# Fitting a Minibinder to a Strand and Its Neighbouring Helices

How do you grip a surface that mixes oily side chains, charged groups and exposed backbone? Each asks for different chemistry, and any polar group that gets covered must give up its water. That was the problem posed by our target, an HTH arsR-type domain-containing protein from Candidatus Dojkabacteria bacterium.

The target sequence: MLSKLFISKVRIKMLNQFLMDPQQEYHVRGLVRILEEEINAVRRELQNLESAGILISKRKGNKLFYKLDESCRYLVDLTRLMYQDRDDIVEIHTAISKVSNIQMALITENYLKNSYEHDYDIDMLILGEVDVNELTVAIKKIEEKLGKELRVTVLHQKDLEFSYKKRDDFLLNILRGDKIFLIGSDKDLI

The starting minibinder, 64 residues long: MADKLLKKIKSLYKSSKNAMIKAMFLRLYYELNRAKDKGKFNKEFKIKFYKKLRIALIKEKKLD

The predicted pose of the binder on its target:
């Protein structure tokens, strides 16, 4: 999707690299190695992203290092856009779109950042009158393509309403974190 | 064998009212399903699986 909006593959790769680890600095030769791109293409895109206000540079000795400019107003929006174009996110969306009766499906911060605190943390929350057998087939296909297991749960509307009445930290923490809606929107969670 | 246990876990998931507990039961359901599909529903798996299931049941009882 993004490759058709942005002509430069190097720019997309570079944005992903910086947004994946927002505090990391890179020098030019390090990025050339990481991105597996030609050095002159990397230099041009670094300069383009700096002039756009997305990156800042800092000289350390003879080397020029780049990092995200934390003052850039649209870094959050850009990060969310880049999440939607991730190959794994696209694969998940494709598979679950074939499952009947999903009212809403979201990918949690746990999945997006590969960060888990509790053994009950989940990757994907689904809302709807979903057939668990049909979902199991779709999840199996996703897991085979991704090469990893997914932590998925399904709630009905009544389960959501009950959790809100109890002020359940489990659901509230999912709702307050970063997330991507694959089906439906935050309006389905009221 | 595994099919009977899968039905039981699915029933526990459906009957639970707590979102965290429902997540734990559905995760166990998929773990068991993967083991069945890969032919890994053996004694070693069963010991670890039943330990996890017992933990989930204890947590559910504490929340009720």

Every structure and every shift in binding came from computation, not measurement. Each round began from the best design so far, the baseline. Throughout, swapped residues belong to the binder, and the residues they touch belong to the target.

## The loop and its flanking helices

Round one put arginine in place of Tyr13, glycine in place of Ser16 and glutamine in place of Lys22. Tyr13 had hydrogen-bonded to the Val154 backbone, Ser16 had grazed Asp159, and Lys22 had lain against Leu155 and formed a salt bridge with Asp159.

Put simply, the trio made the binder stick less tightly in the prediction. Arg13 found several backbone hydrogen bonds, but Gln22 traded the salt bridge for a hydrogen bond, and the binder's Lys10 and Lys17 lost their contacts. Those losses, or glycine's flexibility, may have outweighed the gains.

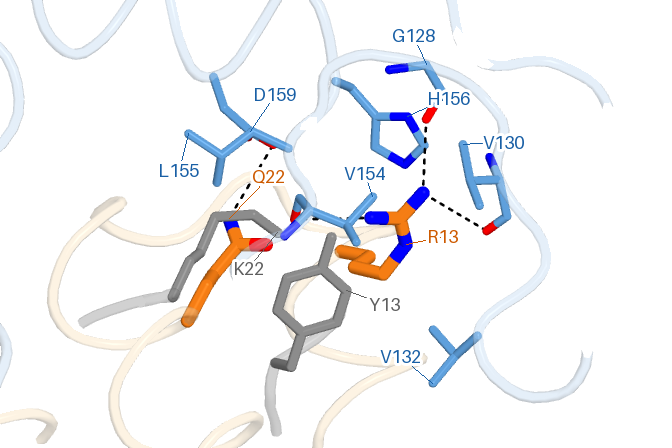
Arginine in place of Tyr13 and glutamine in place of Lys22 near the target's Val154 and Asp159, with the old binder overlaid on the new pose, old side chains gray, new ones orange and target residues blue. In every panel, a dashed line is a polar contact in that particular model; the discussion ignores those that don't recur across predictions.

Round two tried arginine in place of Lys17, a loop residue resting on Phe162. With this swap, predicted binding held steady, and the baseline stayed. Arginine met the same ring, so either long, positive side chain seemed to serve.

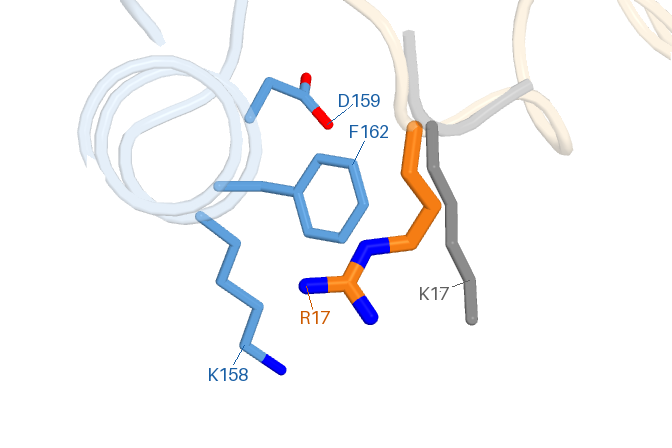
Arginine in place of Lys17, beside the target's Lys158, Asp159 and Phe162.

Round three changed helix 2, with leucine in place of Ala19, proline in place of Ala23 and lysine in place of Arg34. Both alanines had nestled against Phe170, while Arg34 had paired with Glu143 and Glu149.

When these swaps were applied, predicted binding fell sharply. The binder could not be placed reliably, leaving no contacts to interpret. Proline lacks the backbone hydrogen a helix needs, which made it a suspect, though it was not tested alone.

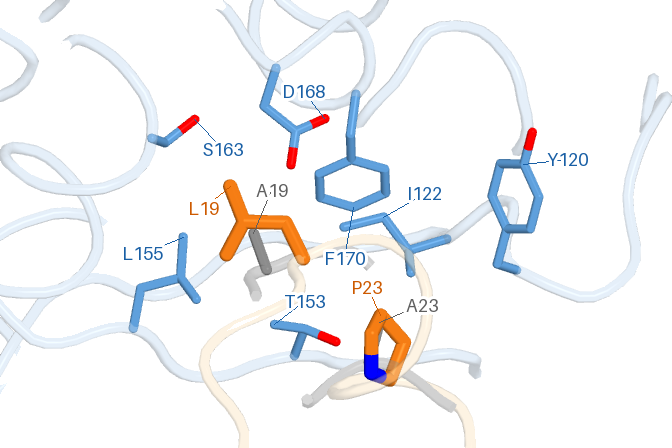
Leucine in place of Ala19 and proline in place of Ala23, with the target's Thr153, Leu155 and Phe170.

Round four put tryptophan in place of Met20, proline in place of Leu26 and glutamate in place of Arg34. Met20 had touched Tyr120 and Phe170, Leu26 had covered Thr153 and Val154, and Arg34 had held its glutamates.

In short, this binder was predicted to stick far less tightly, again with no trustworthy arrangement on the target. A disrupted helix, repulsion between acids or tryptophan's bulk could each have contributed.

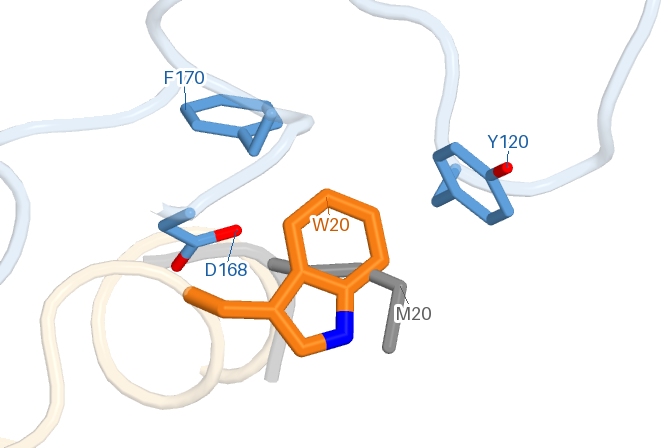
Tryptophan in place of Met20, with the target's Tyr120, Asp168 and Phe170.

## The strand around the target's Val154

Round five tried phenylalanine in place of Tyr13 in helix 1, removing the hydroxyl from the residue that had bonded to the Val154 backbone. With this swap, predicted binding improved, and the design became the baseline. The ring settled against Val132 and Val154, suggesting that nonpolar contact was worth more here than the hydrogen bond.

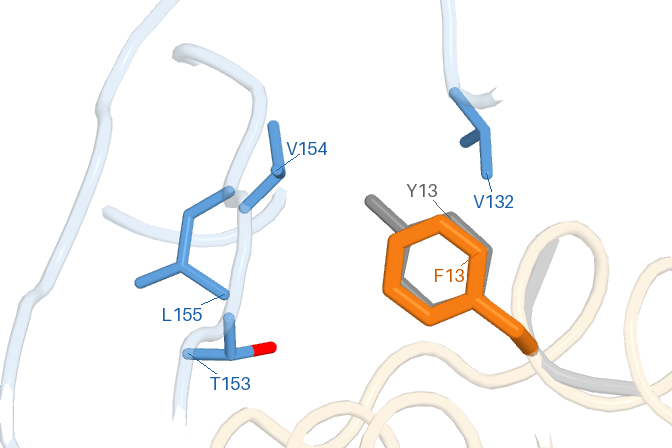
Phenylalanine in place of Tyr13, near the target's Val132 and Val154.

Round six put tryptophan in place of Phe13, isoleucine in place of Ala19 and valine in place of Leu26. Phe13 had touched those valines, Ala19 had met Leu155 and Phe170, and Leu26 had leaned on Thr153.

Once these went in, computed binding went down. Trp13 kept the same partners and Ile19 added Ser163, but Val26 only brushed the strand. Valine's short reach, or the poor helix-forming tendency of valine and isoleucine, may have been responsible.

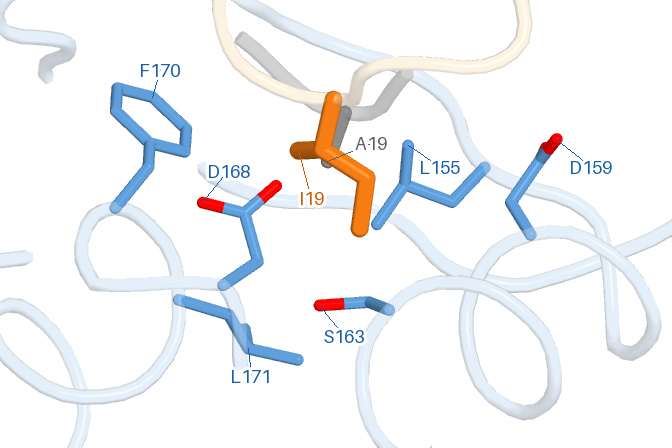
Isoleucine in place of Ala19, among the target's Leu155, Ser163 and Phe170.

Round seven put leucine in place of Lys10, phenylalanine in place of Leu26 and leucine in place of Tyr30. Lys10, in helix 1, had touched Val132 and hydrogen-bonded to Asn133. Leu26 had rested on Thr153, and Tyr30 had hydrogen-bonded to Thr136.

Put simply, the set made the modelled binder stick more tightly, and all three swaps entered the baseline. Leu10 stayed on Val132, Leu30 reached Ile139, and Phe26 spread across Val132, Leu135 and the strand from Val152 to Val154, although the binder's Phe13 left Val132. Broader nonpolar coverage probably helped, but no single swap could claim the credit.

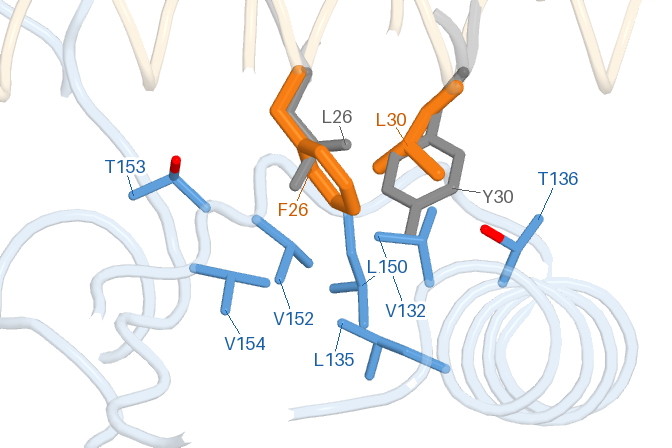
Phenylalanine in place of Leu26 and leucine in place of Tyr30, with the target's Val132, Leu135, Thr136 and Val152.

## The target's loops

Round eight tried leucine in place of Arg27 in helix 2. The arginine had hydrogen-bonded to the Asp119 backbone while pressing against another positive residue, Arg151. With leucine there, predicted binding improved, and the swap was carried forward. Leu27 fitted against Tyr120, Ile122 and Arg151, likely relieving repulsion while adding oily contact.

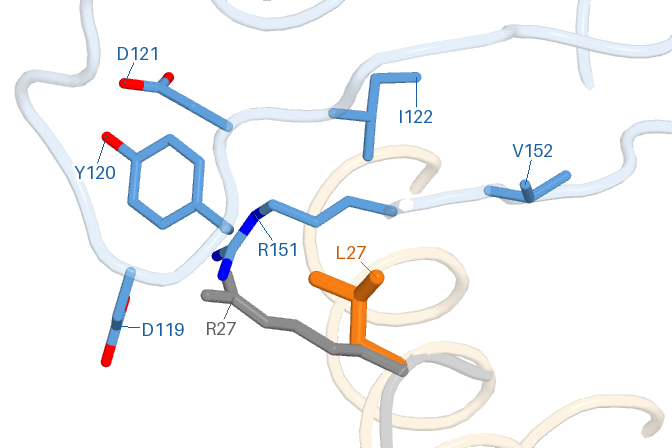
Leucine in place of Arg27, beside the target's Tyr120, Ile122 and Arg151.

Round nine put serine in place of Asn18, a loop residue that had only skimmed Phe162 and Asp168. When this was applied, computed binding stayed flat, so asparagine remained. Serine was just as peripheral, and a new hydrogen bond from the binder's Ala19 backbone to Asp168 brought no evident benefit.

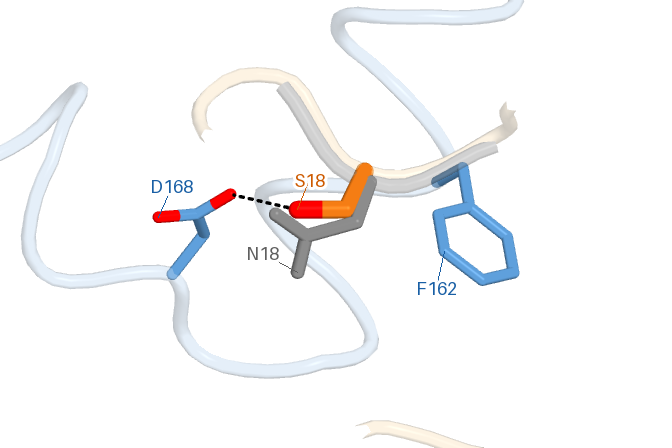
Serine in place of Asn18, near the target's Phe162 and Asp168.

## The nonpolar patch and its rim

Round ten tried lysine in place of Leu30, which had sat on Ile139 and Val152. Plainly put, the binder was predicted to stick much less tightly. Lys30 gained a salt bridge to Glu143 and a hydrogen bond to the Leu150 backbone, but leucine's packing vanished, and the binder's Phe26, Leu27 and Asn33 also lost contacts. The polar bonds apparently could not repay those losses.

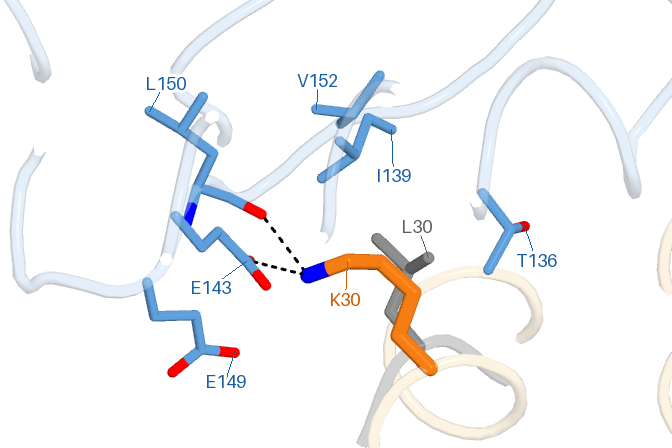
Lysine in place of Leu30, with the target's Ile139, Glu143, Leu150 and Val152.

Round eleven put leucine in place of Phe13, arginine in place of Met20 and lysine in place of Arg34. Phe13 had touched Val154, Met20 had lain against Tyr120 and Phe170, and Arg34 had engaged Glu143, Glu149 and the Leu150 backbone.

With these swaps, predicted binding weakened greatly. Arg20 added a salt bridge to Asp168, but Leu13 found no lasting partner and Lys34 retained only Glu143. Losses at both ends of the interface may have added up.

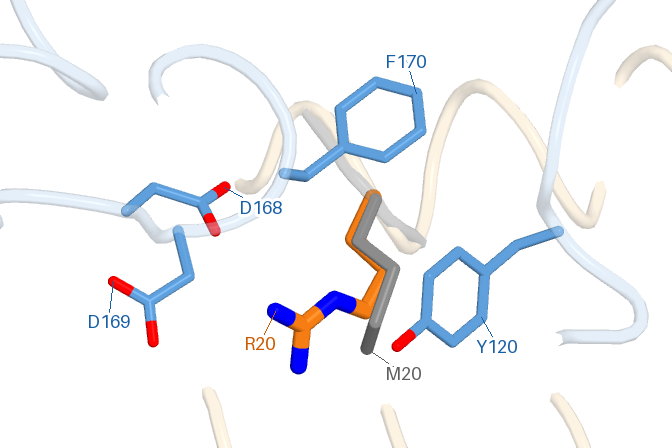
Arginine in place of Met20, near the target's Tyr120, Asp168 and Phe170.

Round twelve tried proline in place of Phe13, the ring on Val154. When it was introduced, modelled binding went down. Pro13 made no consistent contact, and the binder's Asn33 slipped off Thr136. Both losing the ring and straining helix 1 were plausible causes.

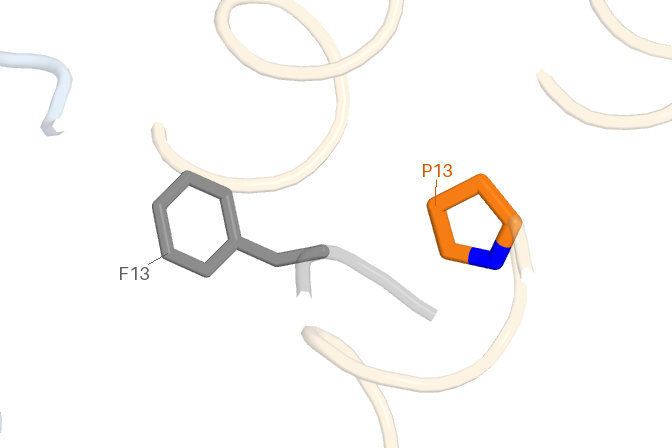
Proline in place of Phe13, with the old binder overlaid on the new pose and no target residue near enough to draw.

Round thirteen put tyrosine in place of Met20, the neighbour of Tyr120 and Phe170. Put simply, it loosened the predicted grip. Tyrosine touched the same rings, so the contacts did not explain the drop. Perhaps flexible methionine fitted them more comfortably.

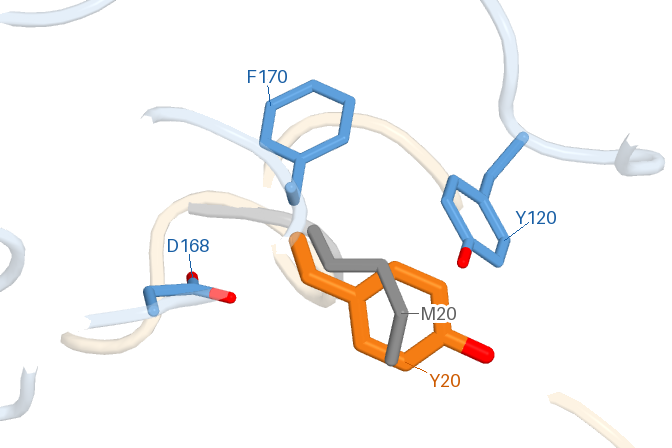
Tyrosine in place of Met20, beside the target's Tyr120, Asp168 and Phe170.

Round fourteen tried glutamine in place of Asn33, which had touched Thr136 from helix 2. With the longer amide, predicted binding held steady, and the baseline was unchanged. Glutamine met the same threonine, apparently gaining nothing from its reach.

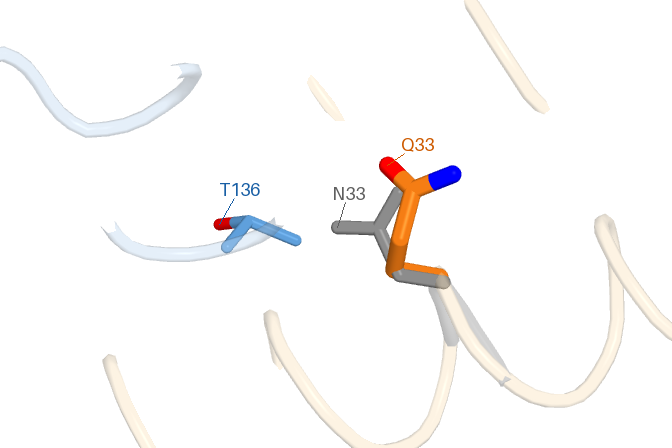
Glutamine in place of Asn33, next to the target's Thr136.

Round fifteen put methionine in place of Phe26, which had spanned Val132, Leu135 and the strand. When this was applied, computed binding stayed flat, and phenylalanine was kept. Met26 touched only Val132 and Thr153, while the binder's Tyr29 gained a hydrogen bond to Asn133. Either that bond compensated, or the ring's extra contacts mattered less than they appeared to.

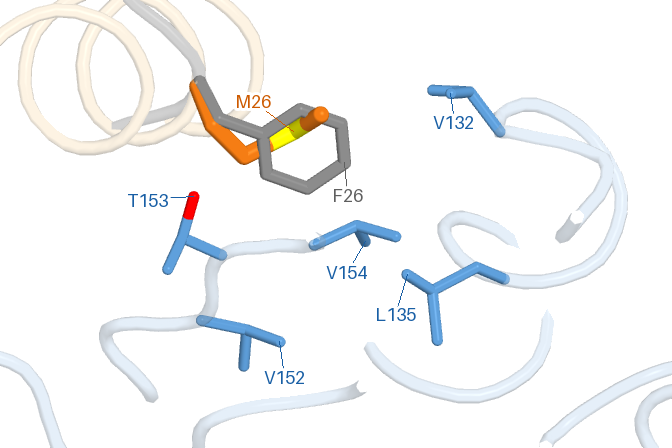
Methionine in place of Phe26, with the target's Val132, Leu135 and Thr153.

## The whole interface

The best design came from round eight and carried Leu10, Phe13, Phe26, Leu27 and Leu30. It was predicted to bind far better than the starting design, with a confidently modelled interface.

Its sequence: MADKLLKKILSLFKSSKNAMIKAMFFLLYLELNRAKDKGKFNKEFKIKFYKKLRIALIKEKKLD

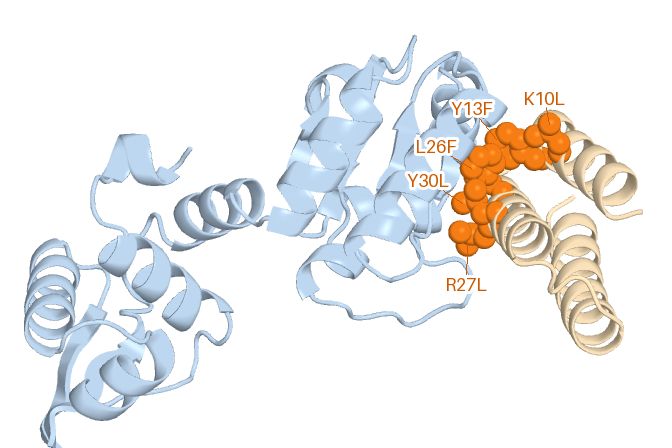
The whole final complex, with the target pale blue, the binder pale orange and side chains that differ from the start as orange spheres.

So what did this target want? The predictions favored a nonpolar face, with phenylalanine at binder position 13, phenylalanine or methionine at 26, and leucines at 27 and 30. Leucine at 10 joined them, though it was never tested alone. Methionine was preferred to tyrosine at 20, alongside small alanines at 19 and 23. Around that face, the binder's Lys22, Arg34 and Asp37 kept their salt bridges to the target, although no round isolated their worth.

The predictions argued against positive charge at 27 or 30, against proline in the contacting helices, and against giving up nonpolar packing just to gain a polar bond.